Substitutions in a nanobody against an Lcl C-terminal domain

A tyrosine sits at the end of a surface loop, just ahead of a strand whose backbone is open to hydrogen bonding, in the Lcl C-terminal domain-containing protein of an uncultured Sulfurovum species. This site was the target for a nanobody. All structures and binding changes described here were computed, and none was measured at the bench.

Target sequence: MIGMSSFINASSFSRANGVVNDSSTNLEWQDDYTDNNNMIKETTWENAIDYCETLTLDTKNDWRLPNLNELTSLVDDTKHNPSLNSLFENTNSNNYWSSTSPSDTNEDAWIVNFYYGFQDGNDKSFNSYVRCVRAGQ

Starting nanobody: QVQLQESGGGLVEAGGSLRLSCLGSGLTDSQPYEGWFRQAPGKEREFVASIDPEPFTWNYADSVKGRFTISRDNAKNTVYLQMSSLKPEDTAVYYCAGWLLRGPIVWGQGTQVTVSS

Predicted complex (target, then binder):
């Protein structure tokens, strides 16, 4: 009884070279922070933008801060603390910056909380965590 | 249009008890996550307790396990936080919250709890 298992549909993630590929969205995600003393980058929103734009990882240099929809796509509705696929080796259950700002203020940017998988607005001057993204292939 | 309103905060001596209430409106067809967070002066807002909808599960921060109990009265559309054995470090503004997975969280306005030694 093989080949029609729900397991095939449950995993679109693969990990290699400090990068997690998600074939369901055709996105690649940073999962190597050796550039930051093996700690997930935590910084202000503007510095998060700059960090991703200057990142070189897996010989690629087209990394960027994810928008809200992209970042939200990482939320694993079967988990919490963190609500993130277990293939990620660099994890914490904290707020992560998106590049998206709410339409009603330019002082905030959207975050995703990976403890419970919700979205919130956060002041751009506060610190939040960073996971850079790029288009796959 | 979800609106959340907290009540029940106040001043209490260490070892005392309080019950916070969160009256919600507008969530009819979905079963949201419902919870309590708190924020002490100069600190980040932190998780306290939640009721998860699927499966129904009650979760607590380690700092409050055994002392706080979250519950819901469906007829009153109200979530409660029963706090007992209160400590000065429980002093904070308490916020109720509701959210759907992958959606924006909704916060109440907050109610102050102050625990005196």

Residues are numbered sequentially along each chain, without an antibody numbering scheme. In the starting model, the target's tyrosine, Tyr116, met binder residues Phe47, Ser50 and Trp99. The binder's third complementarity-determining region (CDR3) ran along the target strand from Gly117 to Asp120.

The first mutant combined R102D and G103D in CDR3. Arg102 had rested against target Thr72 and Val75 and paired its backbone with Gly117, while Gly103 paired with target Gln119. By the model's reckoning, this was a far weaker binder than the starting design, which was retained. No reliable complex emerged, possibly because the new carboxylates were repelled by target Asp77.

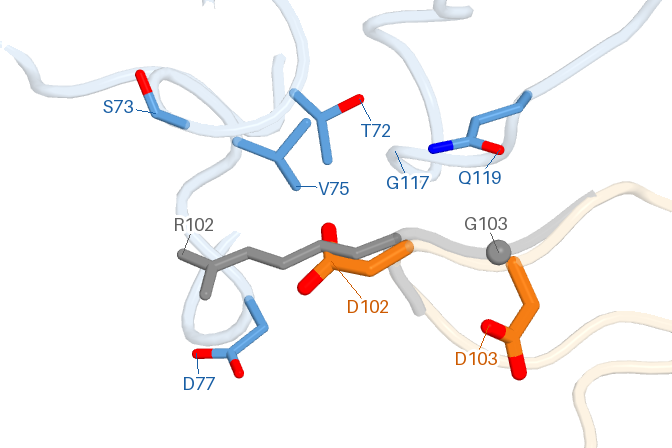
R102D and G103D near target Thr72, Val75, Asp77, Gly117 and Gln119, with old side chains gray, new ones orange and target residues blue. Only one of the repeated predictions is pictured each time, with dashes for its possible hydrogen bonds; the text follows the consensus of the predictions, so the two can differ.

The next mutant carried W99I and L101I, also in CDR3. Trp99 had lain against target Tyr116 and Phe118, and Leu101 against Asp77 and Gly117. Predicted affinity climbed, and this became the best design so far. Ile99 kept both aromatic partners, while Ile101 touched only Asp77. Binder Asp52 gained hydrogen bonds to target His80 and Tyr116, although binder Phe47 left Tyr116 and the Arg102 backbone lost its bond to target Gln119. A smaller residue at 99 may have let CDR2 settle closer, but neither substitution was tested alone.

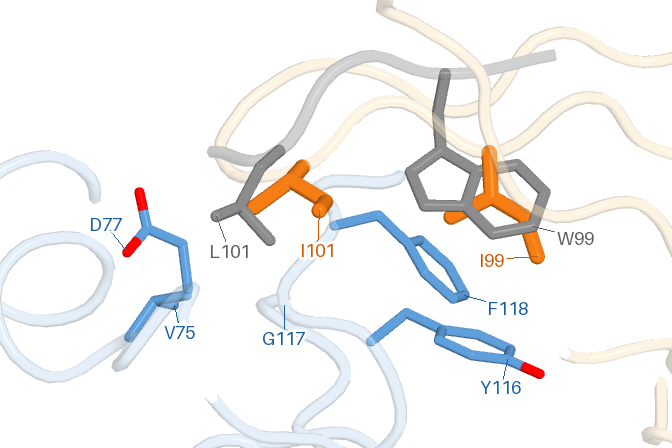
W99I and L101I with target Val75, Asp77, Tyr116, Gly117 and Phe118.

On this background, D52F and R102V replaced the aspartate bonded to target His80 and Tyr116, and the arginine, which now also formed a salt bridge with target Asp77. The mutant was predicted to associate far less readily and was discarded. It could not be placed with confidence. Lost polar contacts at either position, or the bulk of phenylalanine, could have been responsible.

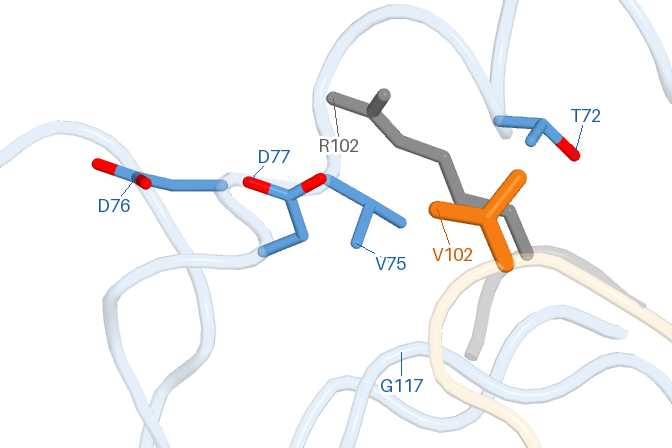
R102V with target Thr72, Val75, Asp77 and Gly117.

S50R changed a CDR2 serine that touched and hydrogen-bonded to target Tyr116. Binding was expected to be far worse than for the best design so far, so Ser50 stayed. The model found no convincing arrangement, suggesting that a long, charged side chain did not fit where a small hydroxyl had met the ring.

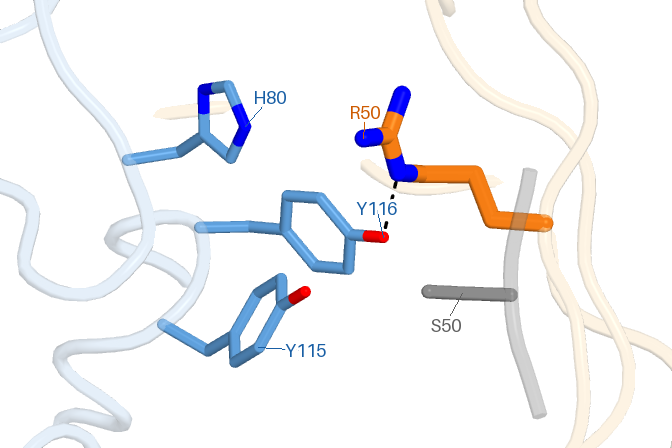
S50R with target His80, Tyr115 and Tyr116.

Y33D and D52N altered Tyr33 of CDR1, which leaned on target His80 and Tyr116, and Asp52, which bonded to the same pair. In the prediction, this mutant performed worse and was set aside. Asp33 only grazed Tyr116, and Asn52 made no lasting contact. The amide may have been a poorer hydrogen-bond acceptor than the carboxylate, though its effect was inseparable from that of Y33D.

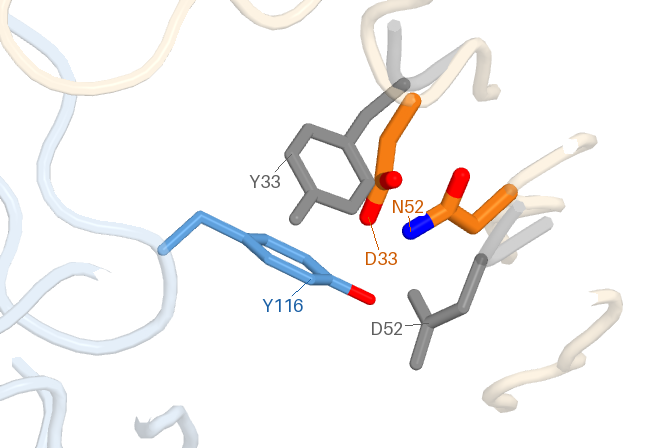
Y33D and D52N near target Tyr116, with the old binder laid onto the new pose.

Y33A alone removed the ring that lay against target His80 and Tyr116. By the model's reckoning, the mutant bound about as well as the best design so far, which kept Tyr33. Ala33 still touched Tyr116, though not His80. The ring thus appeared dispensable, pointing to the added charge at 33 or the loss of Asp52 as the trouble in the preceding mutant.

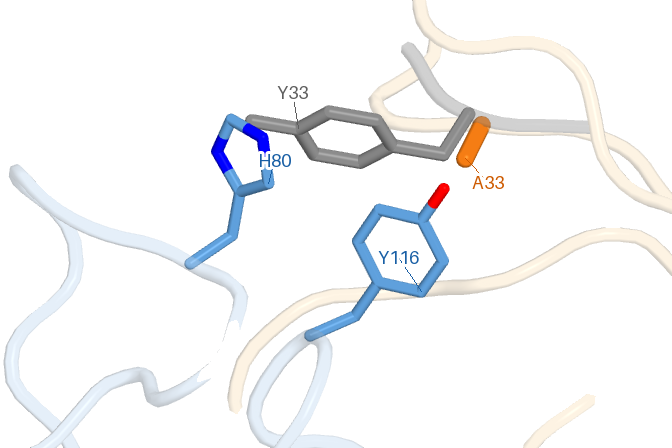
Y33A with target His80 and Tyr116.

Y33S and D52S put serine at both of these positions facing target His80 and Tyr116. Predicted affinity fell, and the pair was dropped. Neither serine held a steady contact. Since alanine had been tolerated at 33, losing Asp52 was the likelier cause, although a polar residue at 33 might also have contributed.

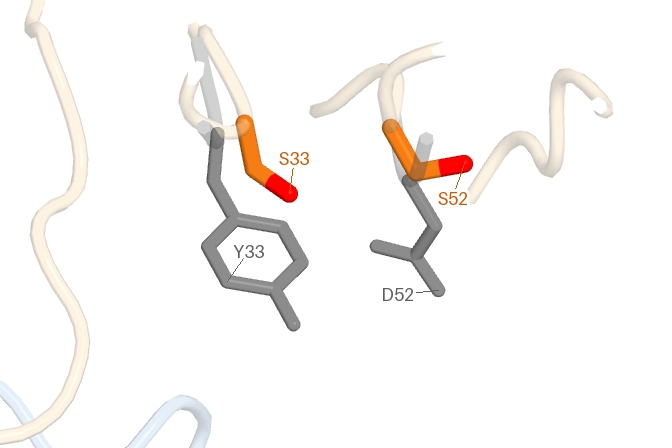
Y33S and D52S, with the old binder laid onto the new pose and no target residue near enough to draw.

R102A and I105T came next. Arg102 had reached target Thr72, Val75 and Asp77, while Ile105 lay against Phe118 and Asp120 and paired its backbone with Gln119. The mutant was computed to associate far less readily and was not kept. No dependable pose was found, perhaps because smaller side chains gave too little support to the ends of the paired CDR3 segment.

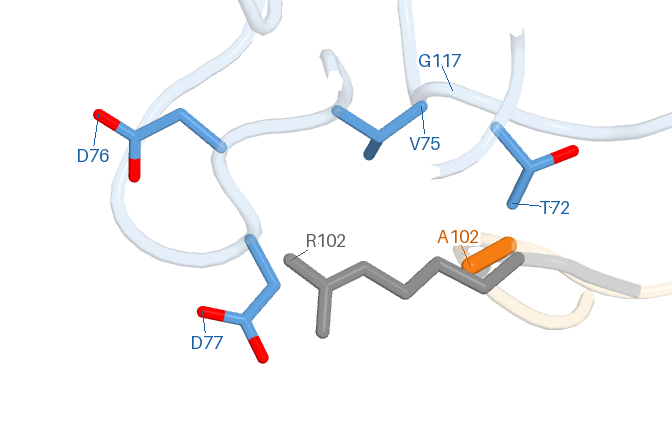
R102A with target Thr72, Val75, Asp77 and Gly117.

I99V shortened the side chain lying against target Tyr116 and Phe118 by one carbon. Binding was expected to be worse, and Ile99 remained. Valine still touched both rings, so the contacts alone did not explain the loss; it may have filled the space less completely.

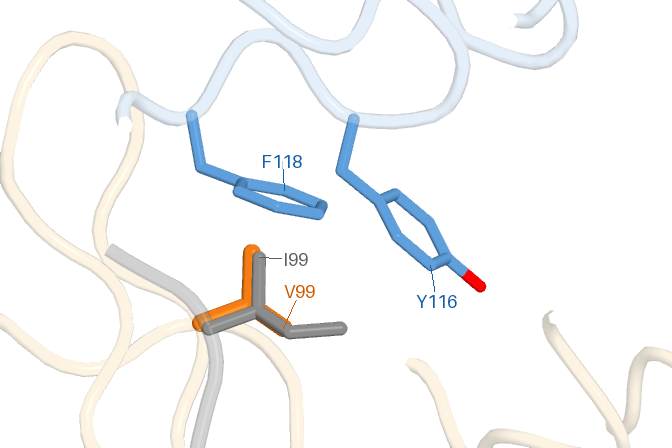
I99V with target Tyr116 and Phe118.

I99Y offered the same two target rings an aromatic neighbor in place of isoleucine. This mutant performed worse in the model and was also set aside. Tyr99 touched both rings and binder Asp52 gained a hydrogen bond to target Tyr115, but framework Trp107 lost its bond to target Asp120. Taken with valine, this suggested that position 99 needed a particular size and shape.

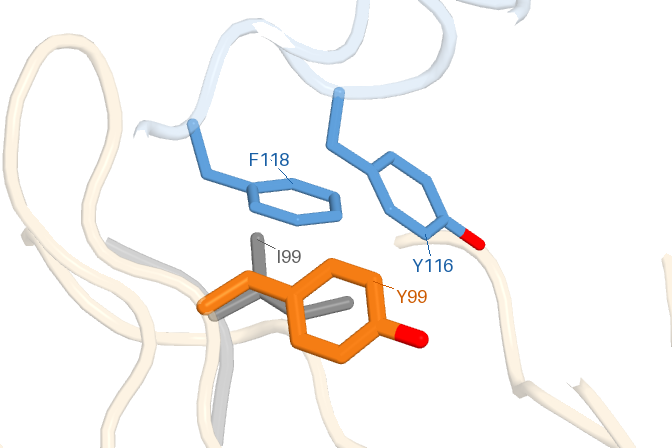
I99Y with target Tyr116 and Phe118.

G103P replaced the glycine whose backbone paired with target Gln119. The model judged this a far weaker binder, and it was discarded. No credible complex formed. Proline lacks an amide hydrogen and restricts the backbone, either of which could have disrupted the strand pairing.

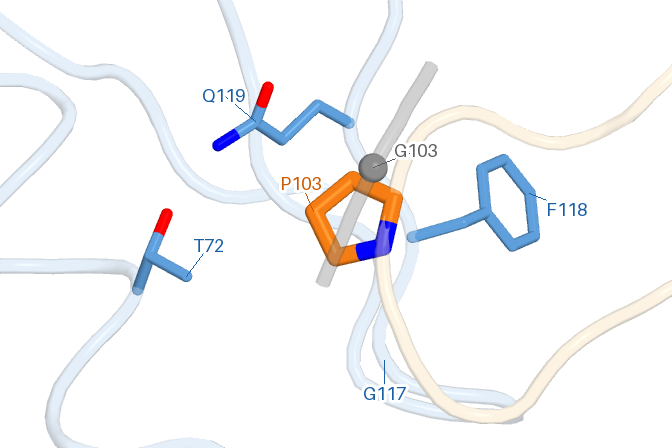
G103P with target Thr72, Gly117, Phe118 and Gln119.

Y33F and I105L removed the hydroxyl from the ring beside target His80 and Tyr116, and moved the branch point of the side chain on Phe118 and Asp120. Predicted affinity dropped steeply, and neither substitution was kept. The binder's placement became uncertain. Tolerance of alanine at 33 cast suspicion on I105L, since β-branched isoleucine favors an extended strand, but this was not tested separately.

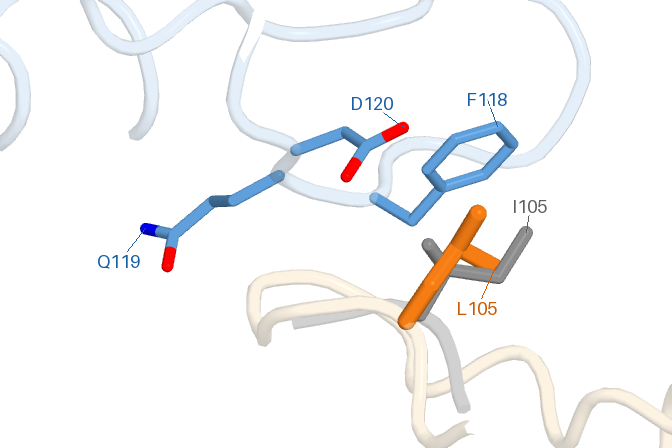
I105L with target Phe118, Gln119 and Asp120.

G103L added a side chain where glycine had made only a backbone contact with target Gln119. The mutant was predicted to associate more readily and became the best design so far. Leu103 preserved the pairing, and binder Pro104 regained a contact with target Trp110 seen in the starting model. Leucine may have steadied the extended backbone without the charge of aspartate or the constraints of proline.

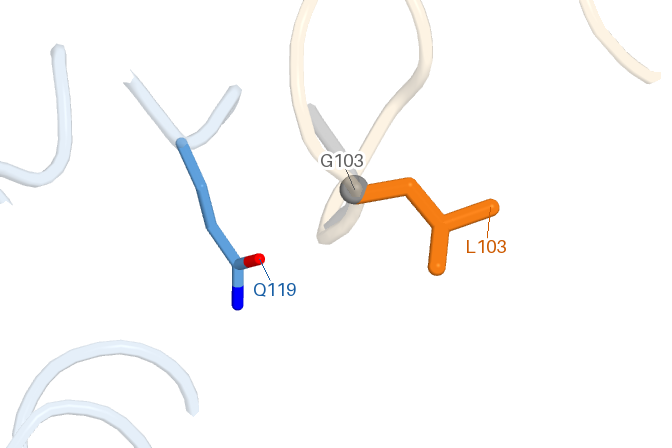
G103L with target Gln119.

Q31L, added to that design, changed a CDR1 glutamine that had no persistent contact with the target. Binding was expected to be better, and this mutant in turn became the best design so far. Leu31 made no steady contact either, and binder Asn59 lost a hydrogen bond to target Tyr115. The contacts did not explain the gain.

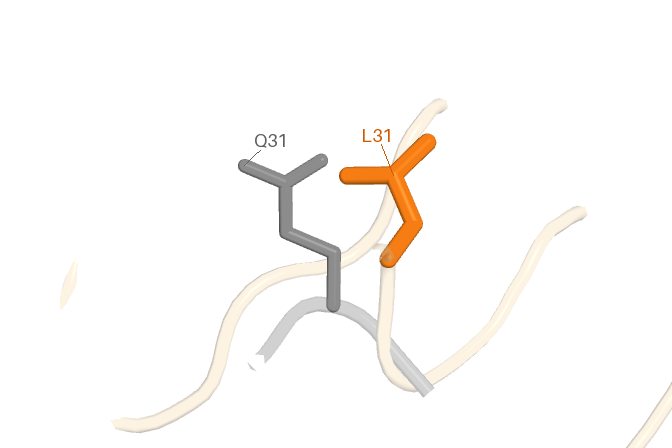
Q31L, with no target residue near enough to draw.

R102K exchanged one positive side chain for another where arginine lay on target Thr72 and Val75 and bridged to Asp77. In the model, the mutant performed on par with the best design so far, which kept Arg102. Lysine retained the packing and the backbone bonds to target Gly117 and Gln119, but lost the salt bridge and the hydrogen bond to the Val75 backbone. Length, and perhaps positive charge, seemed to matter more than those particular bonds.

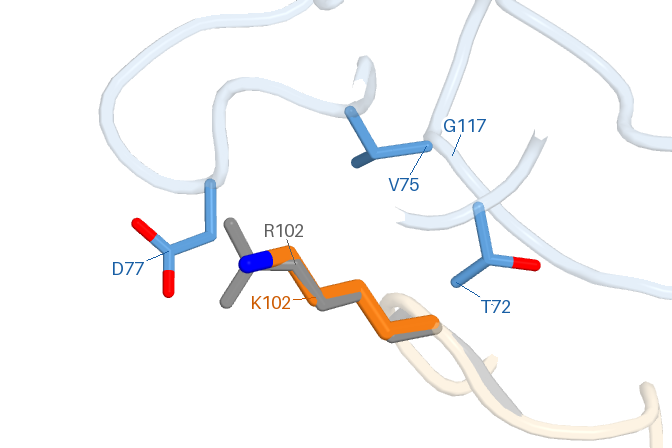
R102K with target Thr72, Val75, Asp77 and Gly117.

The best design overall carried Q31L, W99I, L101I and G103L. Its interface was modelled with confidence, and it was predicted to bind far better than the starting nanobody.

Final nanobody: QVQLQESGGGLVEAGGSLRLSCLGSGLTDSLPYEGWFRQAPGKEREFVASIDPEPFTWNYADSVKGRFTISRDNAKNTVYLQMSSLKPEDTAVYYCAGILIRLPIVWGQGTQVTVSS

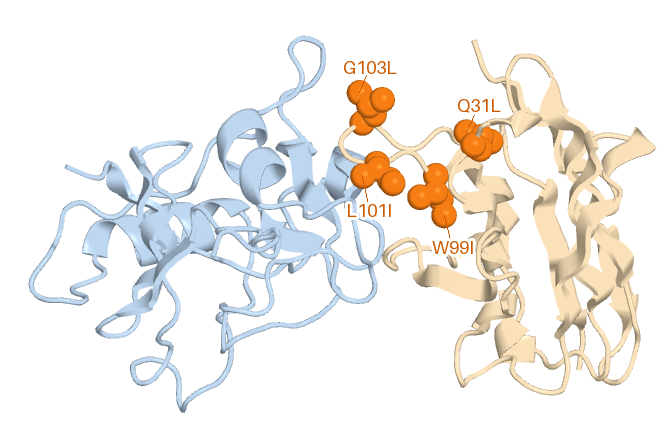
The final complex, with the target pale blue, the binder pale orange and side chains that differ from the start as orange spheres.

Against this target, the predictions favored a CDR3 that paired its backbone with target Gly117 and Gln119. In that binder loop they favored a long, positive side chain at 102, leucine at 103 and probably isoleucine at 105. Around target Tyr116, they favored isoleucine at binder position 99 over valine or tyrosine, a small serine at 50 and probably aspartate at 52, while 33 needed no ring. Leucine at 31 helped for reasons unknown. The substitutions they disfavored most were proline at 103, arginine at 50, and the combinations that shortened residue 102 or replaced Ile105.